Scientist: The target is a DUF1499 domain-containing protein from Maioricimonas rarisocia: MVLVAVVAVAATTVASWRRPQLGAVEGRLRPCPDSPNCVSSFEDRPSHRTEPFEVHGDPKTAVSRLVRQIDAMPGTNVVEVTDDYAHIEFVTPVLRYVDDVELLHDGASEQIHVRSASRVGRSDLGANRRRVEIIRSQWKESLEAAAVD

The starting design is an antibody Fv, numbered sequentially along each chain: VH: DVQLQESGPSLVKPSQTLSLTCSVTGDSISNRFWSWIRKFPGNRLEYMGYVLYDGSTDYNPSLKSRISITRDTSKNQYYLDLNSVTTEDTATYYCANDRDKYWGQGTLVTVSA VL: DIVLTQSPATLSVTPGNSVSLSCRASQSVHLLLHWYQQKSHESPRLLIKAASYLESGIPSRFSGSGSGTDFTLSINSVETEDFGMYFCQQSLLNIYTFGGGTKLEIK

Folding the sequences together gives this model.
């Protein structure tokens, strides 16, 4: 039983290393699967819903500035950054699972949409939602500190 | 393995422009943000500014409009220009990606008449 | 502007003993506090990222703790190669700031 569990965890971890094809489709991020290991600001389902981030300063550089702040968090790897889209991988510290964070700036609004999702498995024990809320808290605090200056 | 190296003059006269080059090998400069950091004789470190993935920049307000950071992706280099220097700008200048362990060796620039 | 205050300014220690260095921020930086070492005639070296995450290649005798405004770098059983300057840095704001440093020297 212990050996079977160890082998299953190792196989799941290795499977998470394969990078999926992600990106914006028609100005939106992909919907979450039914599994509870994905949150998105485009989701209406409460179990998958999160809120977009506020845009600070110049909208044309907002995604890049948010990526720079996210890149200071541990276990990050920036995969792609464009004017309005970014993809960052997060590697968990012990099991080395890879999760994906996508950002999409809506050019007409003052918001950056987000999707945070595990590649494999079913439950993330709330990891993706917690990650988004940590990022939100840091981003909001940096805006408030800059405004006081 | 990413490596950075600063180059430029070691002596600059007051009121002139200090210009430094950082040459990057081992990765494209478009894949990371890059910074200039200086260390004053009293061991005080100052973050001068950075260039982002898209080429946009942000600067330390204490340097006002004296600072310019630019890059040339075809040469894999980025640059520091600091205008109107005074003796208070004497420092060791580093180029870096300070999120990672990639720092140049540092170059001492003395501002003296 | 976020001010980082490091204490003590100088810490004298006999090799083999353990030490703790303090960094206090003027406002919360969450976990966005990093520790650097700089030895004489060398560039700064990142030791600890995001308060407590030890960088690859850094000895396990280094550890970091704290969040918000109060942060600690600990060195268990100081070795002779550990002497030098230690700086904390915040990355919450776009323009980072450094602490004034702690000099670790042989007693």
């Amino acid at each position: 039983m212990v050996l079977v569990a160890v082998v299953a965890v190792a196989a799941t971890t290795v499977a998470s290393w394969r990078r999926p094809q992600l990106g914006a489709v028609e100005g939106r991020l992909r919907p979450c699967p039914d599994s509870p290991n994905c949150v998105s600001s485009f989701e209406d389902r409460p179990s998958h819903r999160t809120e977009p981030f506020e845009v600070h300063g110049d909208p044309k550089t907002a995604v890049s500035r948010l990526v720079r702040q996210i890149d200071a968090m541990p276990g990050t790897n920036v995969v792609e950054v464009t004017d309005d889209y970014a993809h960052i991988e997060f590697v968990t510290p012990v099991l080395r699972y890879v999760d994906d964070v996508e950002l999409l700036h809506d050019g007409a609004s003052e918001q950056i949409h987000v999707r945070s999702a595990s590649r494999v498995g079913r439950s993330d024990l709330g990891a993706n939602r917690r990650r988004v809320e940590i990022i939100r808290s840091q981003w909001k605090e940096s805006l408030e500190a800059a405004a006081v200056d | 393995d990413v490596q950075l190296q600063e180059s430029g003059p070691s002596l600059v006269k007051p009121s002139q422009t200090l210009s430094l080059t950082c040459s990057v090998t081992g990765d494209s400069i478009s894949n990371r943000f890059w910074s200039w950091i200086r260390k004053f004789p009293g061991n005080r470190l100052e973050y001068m500014g950075y260039v982002l993935y898209d080429g946009s920049t942000d600067y330390n307000p204490s340097l006002k409009s004296r600072i310019s950071i630019t890059r040339d992706t075809s040469k894999n280099q980025y640059y520091l220009d600091l205008n109107s220097v005074t003796t208070e700008d004497t420092a060791t200048y580093y180029c870096a990606n300070d999120r990672d362990k990639y720092w140049g060796q540092g170059t001492l620039v003395t501002v003296s008449a | 502007d976020i001010v980082l205050t490091q204490s003590p300014a100088t810490l004298s220690v006999t090799p083999g003993n353990s030490v703790s260095l303090s960094c206090r921020a003027s406002q919360s930086v969450h976990l966005l506090l990093h520790w650097y070492q700089q030895k004489s005639h060398e560039s700064p070296r990142l030791l600890i990222k995001a308060a407590s995450y030890l960088e690859s290649g850094i000895p396990s005798r280094f550890s970091g703790s704290g969040s918000g405004t109060d942060f600690t770098l600990s060195i268990n059983s100081v070795e002779t190669e550990d002497f030098g300057m230690y700086f904390c840095q915040q990355s919450l704001l776009n323009i980072y700031t450094f602490g004034g440093g702690t000099k670790l020297e042989i007693k």

How does it sit?

Colleague: Nothing here is measured; the structures and binding effects are all computational predictions. Heavy F33, Y47 and Y50 and light N94 and Y96 surround R68 on a target helix. The light chain also covers the target's A72, the loop at P74 and another helix around Q138 and E141.

Scientist: What does light N94S do?

Colleague: The predicted effect is neutral. This CDR-L3 residue hydrogen-bonds to target R68 through its backbone, and serine does the same, which probably explains the tolerance.

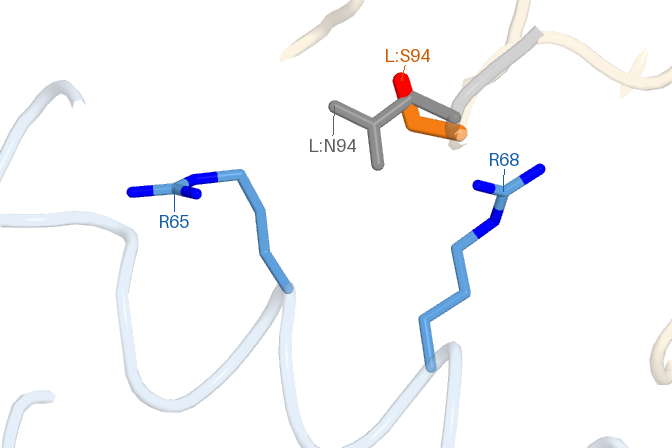
Light N94S beside target R65 and R68, with the old side chain gray, the new one orange and target residues blue. Each close-up shows one of several predicted models, with close polar atoms joined by dashes; some don't hold up in repeat predictions, and the text doesn't count them.

Scientist: And heavy R99N?

Colleague: Its predicted effect is positive, and this variant becomes the incumbent. In CDR-H3, arginine lies against target D71 and A72. Asparagine keeps the A72 contact and hydrogen-bonds to the backbone of R68, while light K49 gains contact with target M73 and P74. A short, uncharged polar group may fit better against this helix.

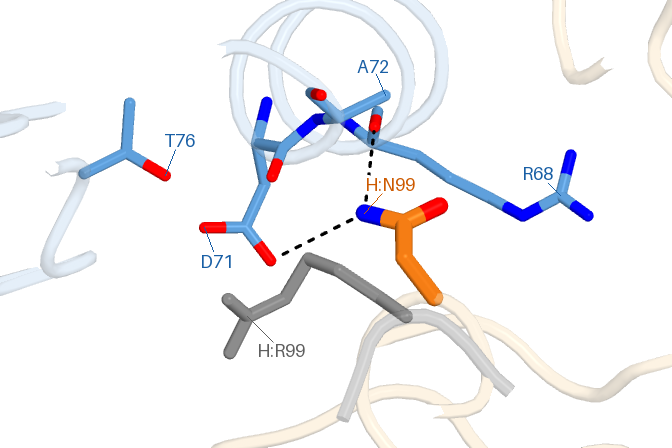
Heavy R99N with target R68, D71, A72 and T76.

Scientist: With N99 in place, what about light Y96F?

Colleague: The predicted effect is negative. The CDR-L3 tyrosine both rests against target R68 and hydrogen-bonds to it. Phenylalanine keeps the ring contact but has no hydroxyl, so the lost bond is the likely cost, although nearby contacts also shift.

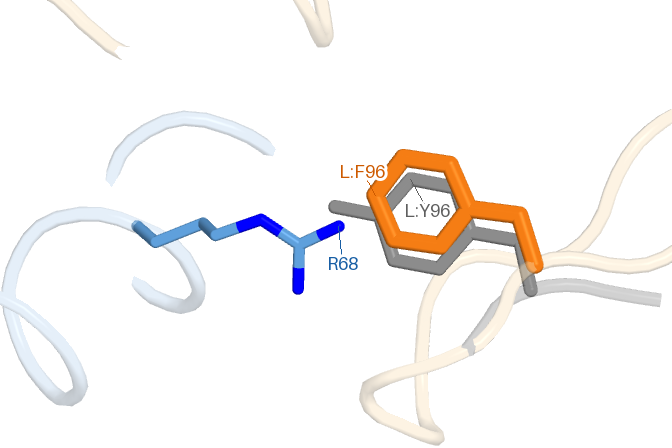
Light Y96F next to target R68.

Scientist: How does heavy Y50I fare?

Colleague: It is predicted to be level with the incumbent, which stays. Isoleucine takes over this CDR-H2 tyrosine's contact with target R68, though light K49 touches less of the target loop. An aromatic ring seems unnecessary here.

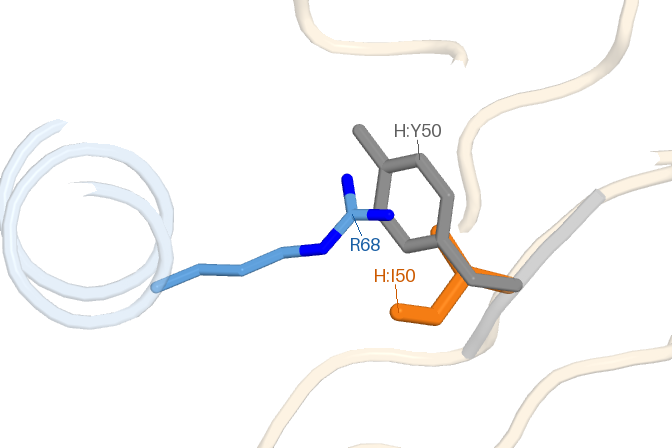
Heavy Y50I next to target R68.

Scientist: What happens with heavy L52W?

Colleague: That edit has a negative predicted effect. In the incumbent, this CDR-H2 leucine only grazes target S64, R65 and R68. Tryptophan settles against S64, and heavy Y53 gains backbone partners at target T82 and D83, while light K49 loses P74. The large ring may disturb the fit, but the contacts give no clear reason.

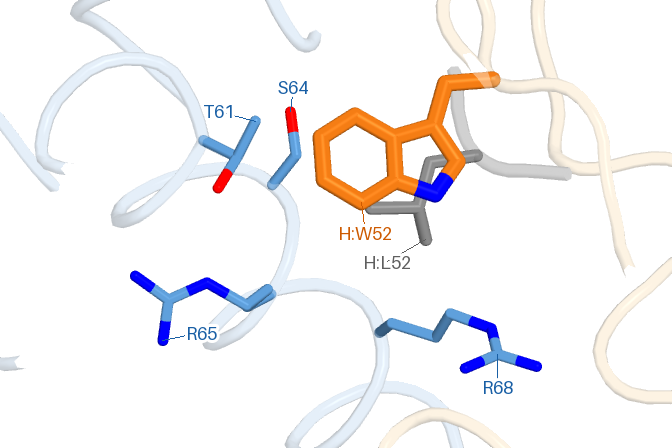
Heavy L52W with target T61, S64, R65 and R68.

Scientist: And heavy F33R?

Colleague: The predicted effect is strongly negative. The CDR-H1 phenylalanine lies against target R68 and D71, whereas the arginine variant cannot be placed reliably, so its contacts are unknown. Replacing a hydrophobic ring with a positive charge beside R68 could plausibly spoil both packing and electrostatics.

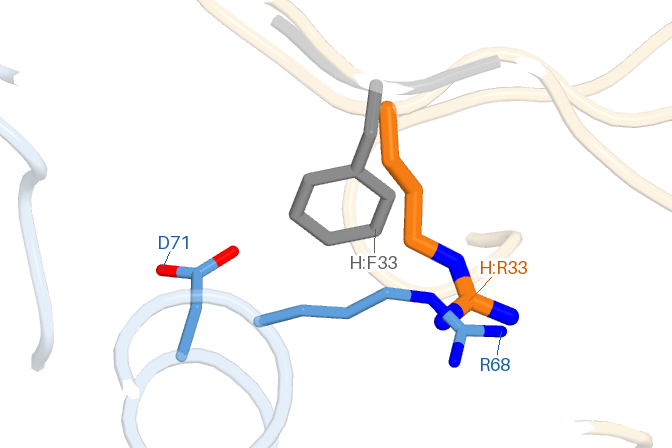
Heavy F33R, laid onto the earlier design's pose, with target R68 and D71.

Scientist: What comes of light L32F?

Colleague: Little change is predicted, so it isn't kept. Either side chain at this CDR-L1 position touches target A72 and Q138. Around it, light L92 trades its backbone hydrogen bond from target Q69 to S142, and light H30 loses some contact. The site appears to accept either hydrophobic shape.

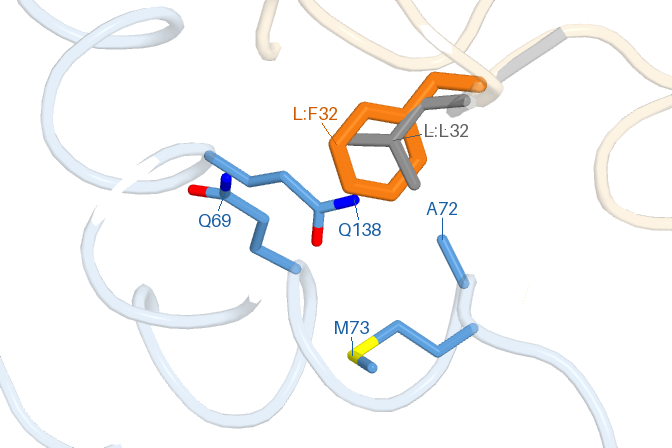
Light L32F among target Q69, A72, M73 and Q138.

Scientist: How about light S28G?

Colleague: Neutral, by prediction. Serine sits at the rim in CDR-L1, only brushing target E141, and glycine does likewise. There is presumably little to lose.

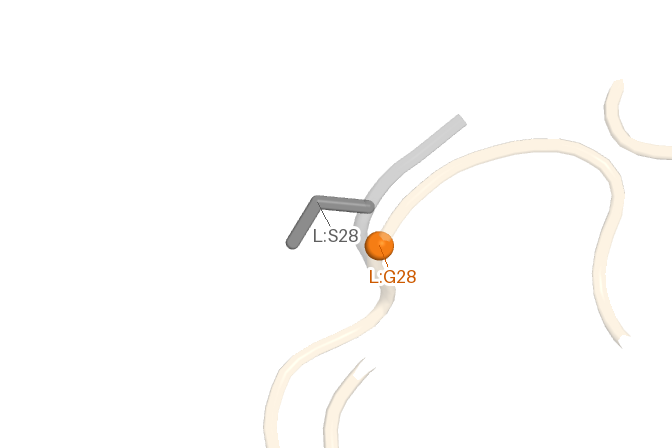
Light S28G, with no target residue close enough to be drawn.

Scientist: And light S28R?

Colleague: The predicted effect is again neutral, and serine stays. Arginine reaches target E141 and forms a salt bridge, while light K49 loses P74. A charge pair at the rim may earn little because water already satisfies both partners.

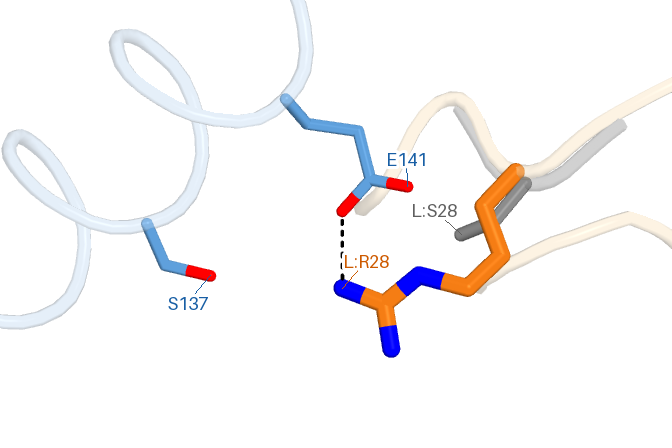
Light S28R with target S137 and E141.

Scientist: What does heavy Y50E give?

Colleague: A negative predicted effect. Glutamate keeps tyrosine's contact with target R68 and even adds a salt bridge. Since isoleucine is tolerated, I infer that this position prefers nonpolar bulk, and that stripping water from a carboxylate costs more than the bridge returns.

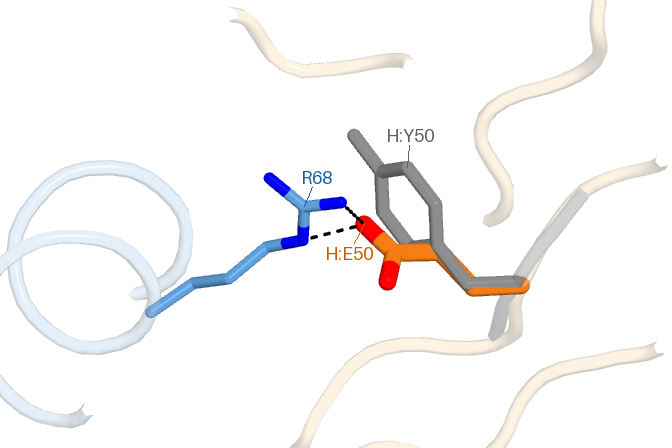
Heavy Y50E next to target R68.

Scientist: What about light L92E?

Colleague: Against the incumbent, the predicted effect is negative. This CDR-L3 leucine nestles against target Q138, E141 and S142, with its backbone bonded to Q69. Glutamate keeps only E141, putting like charges together, and light H30 loses target S137 and Q138. Repulsion and poorer packing probably outweigh a new bond from heavy Y50 to target R68.

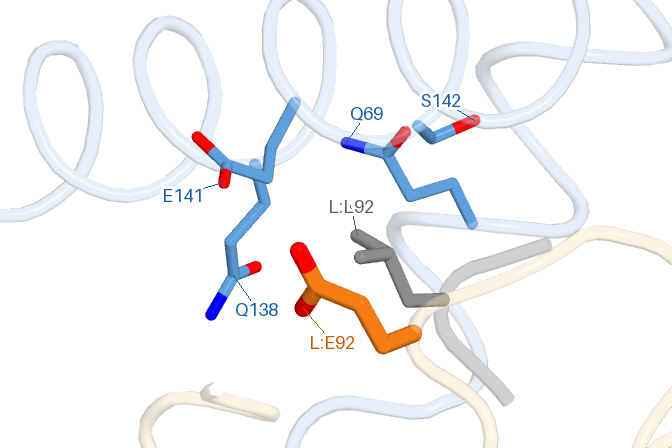
Light L92E among target Q69, Q138, E141 and S142.

Scientist: And heavy Y53F?

Colleague: No appreciable effect is predicted, so the incumbent stands. The CDR-H2 tyrosine contacts target V67 and V81; phenylalanine keeps those and adds V78. Against these valines, the ring seems to matter more than the hydroxyl.

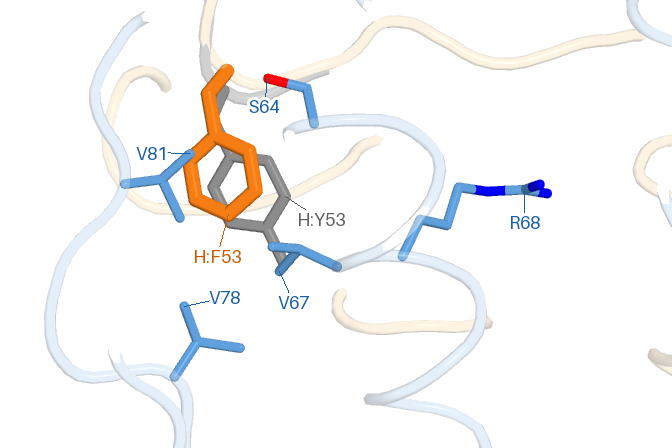
Heavy Y53F with target S64, V67, R68, V78 and V81.

Scientist: How does light K49H turn out?

Colleague: Here the predicted effect is negative. The framework lysine hydrogen-bonds to the backbone of target D71 and M73 and lies along A72, M73 and P74. Histidine makes no lasting contact. It probably lacks the reach and charge to engage the carbonyls at the helix end.

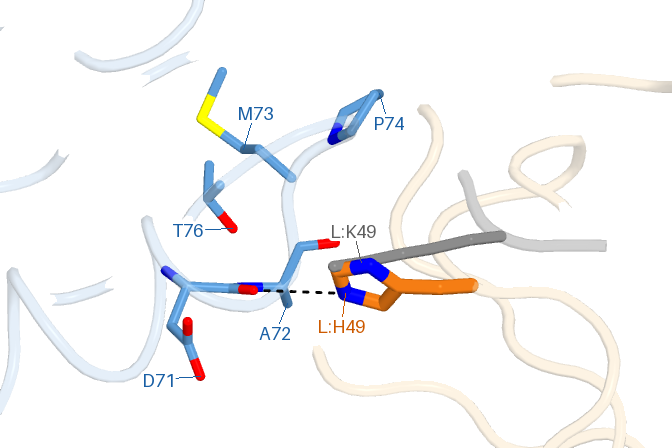
Light K49H with target D71, A72, M73, P74 and T76.

Scientist: What does heavy D54T do?

Colleague: The predicted effect is positive, making this variant the incumbent. The CDR-H2 aspartate only skims target K60, T61 and S64, and threonine sits just as loosely near V81 and D83. The gains lie elsewhere: heavy N31 meets target E80 and bonds to the V81 backbone, and heavy R32 bonds to N77. Meanwhile heavy N99 gives up its bond to the R68 backbone, and light K49 loses some loop contact. Removing a negative charge near target D83 may let the heavy chain settle against the strand.

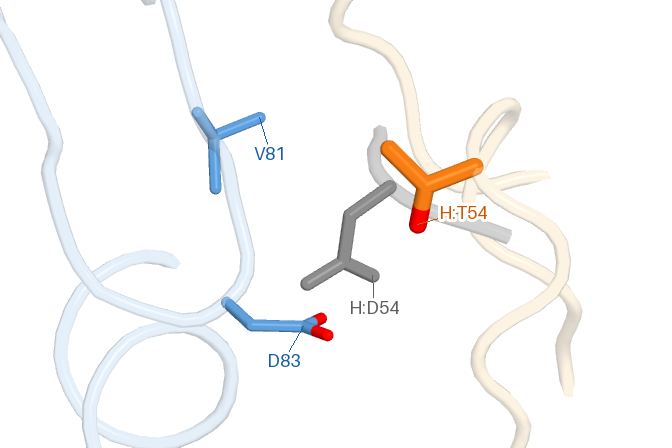
Heavy D54T, with the old binder laid onto the new pose, near target V81 and D83.

Scientist: Which design is best overall?

Colleague: The one carrying heavy R99N and D54T. Its predicted gain over the start is large, and its interface is modelled with confidence.

Its sequences are: VH: DVQLQESGPSLVKPSQTLSLTCSVTGDSISNRFWSWIRKFPGNRLEYMGYVLYTGSTDYNPSLKSRISITRDTSKNQYYLDLNSVTTEDTATYYCANDNDKYWGQGTLVTVSA VL: DIVLTQSPATLSVTPGNSVSLSCRASQSVHLLLHWYQQKSHESPRLLIKAASYLESGIPSRFSGSGSGTDFTLSINSVETEDFGMYFCQQSLLNIYTFGGGTKLEIK

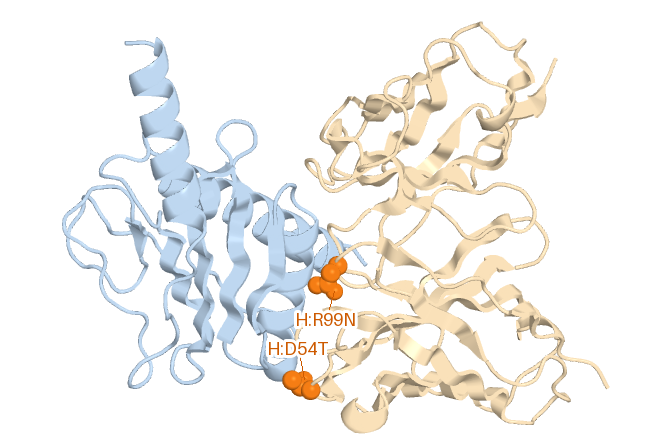
The whole final complex, with the target pale blue, the binder pale orange and side chains that differ from the start as orange spheres.

Scientist: So what does this target want from a binder?

Colleague: The predictions favor enclosing target R68 with a ring at heavy 33, nonpolar bulk at heavy 50 and a hydrogen-bonding tyrosine at light 96. In the final model, heavy Y47 and light N94 also bond to it, and heavy D98 supplies a salt bridge. A short polar residue suits heavy 99, now bonded to target D71, and lysine suits light 49 at the helix end.

They also favor hydrophobic side chains at light 32 and 92, a ring at heavy 53 by target V81, and an uncharged heavy 54, with heavy N31 and R32 along the target strand. Light 28 and 94 tolerate the edits tried. The predictions argue against arginine at heavy 33, tryptophan at heavy 52, and acids at heavy 50 or light 92. An added salt bridge alone is no assurance of better predicted binding.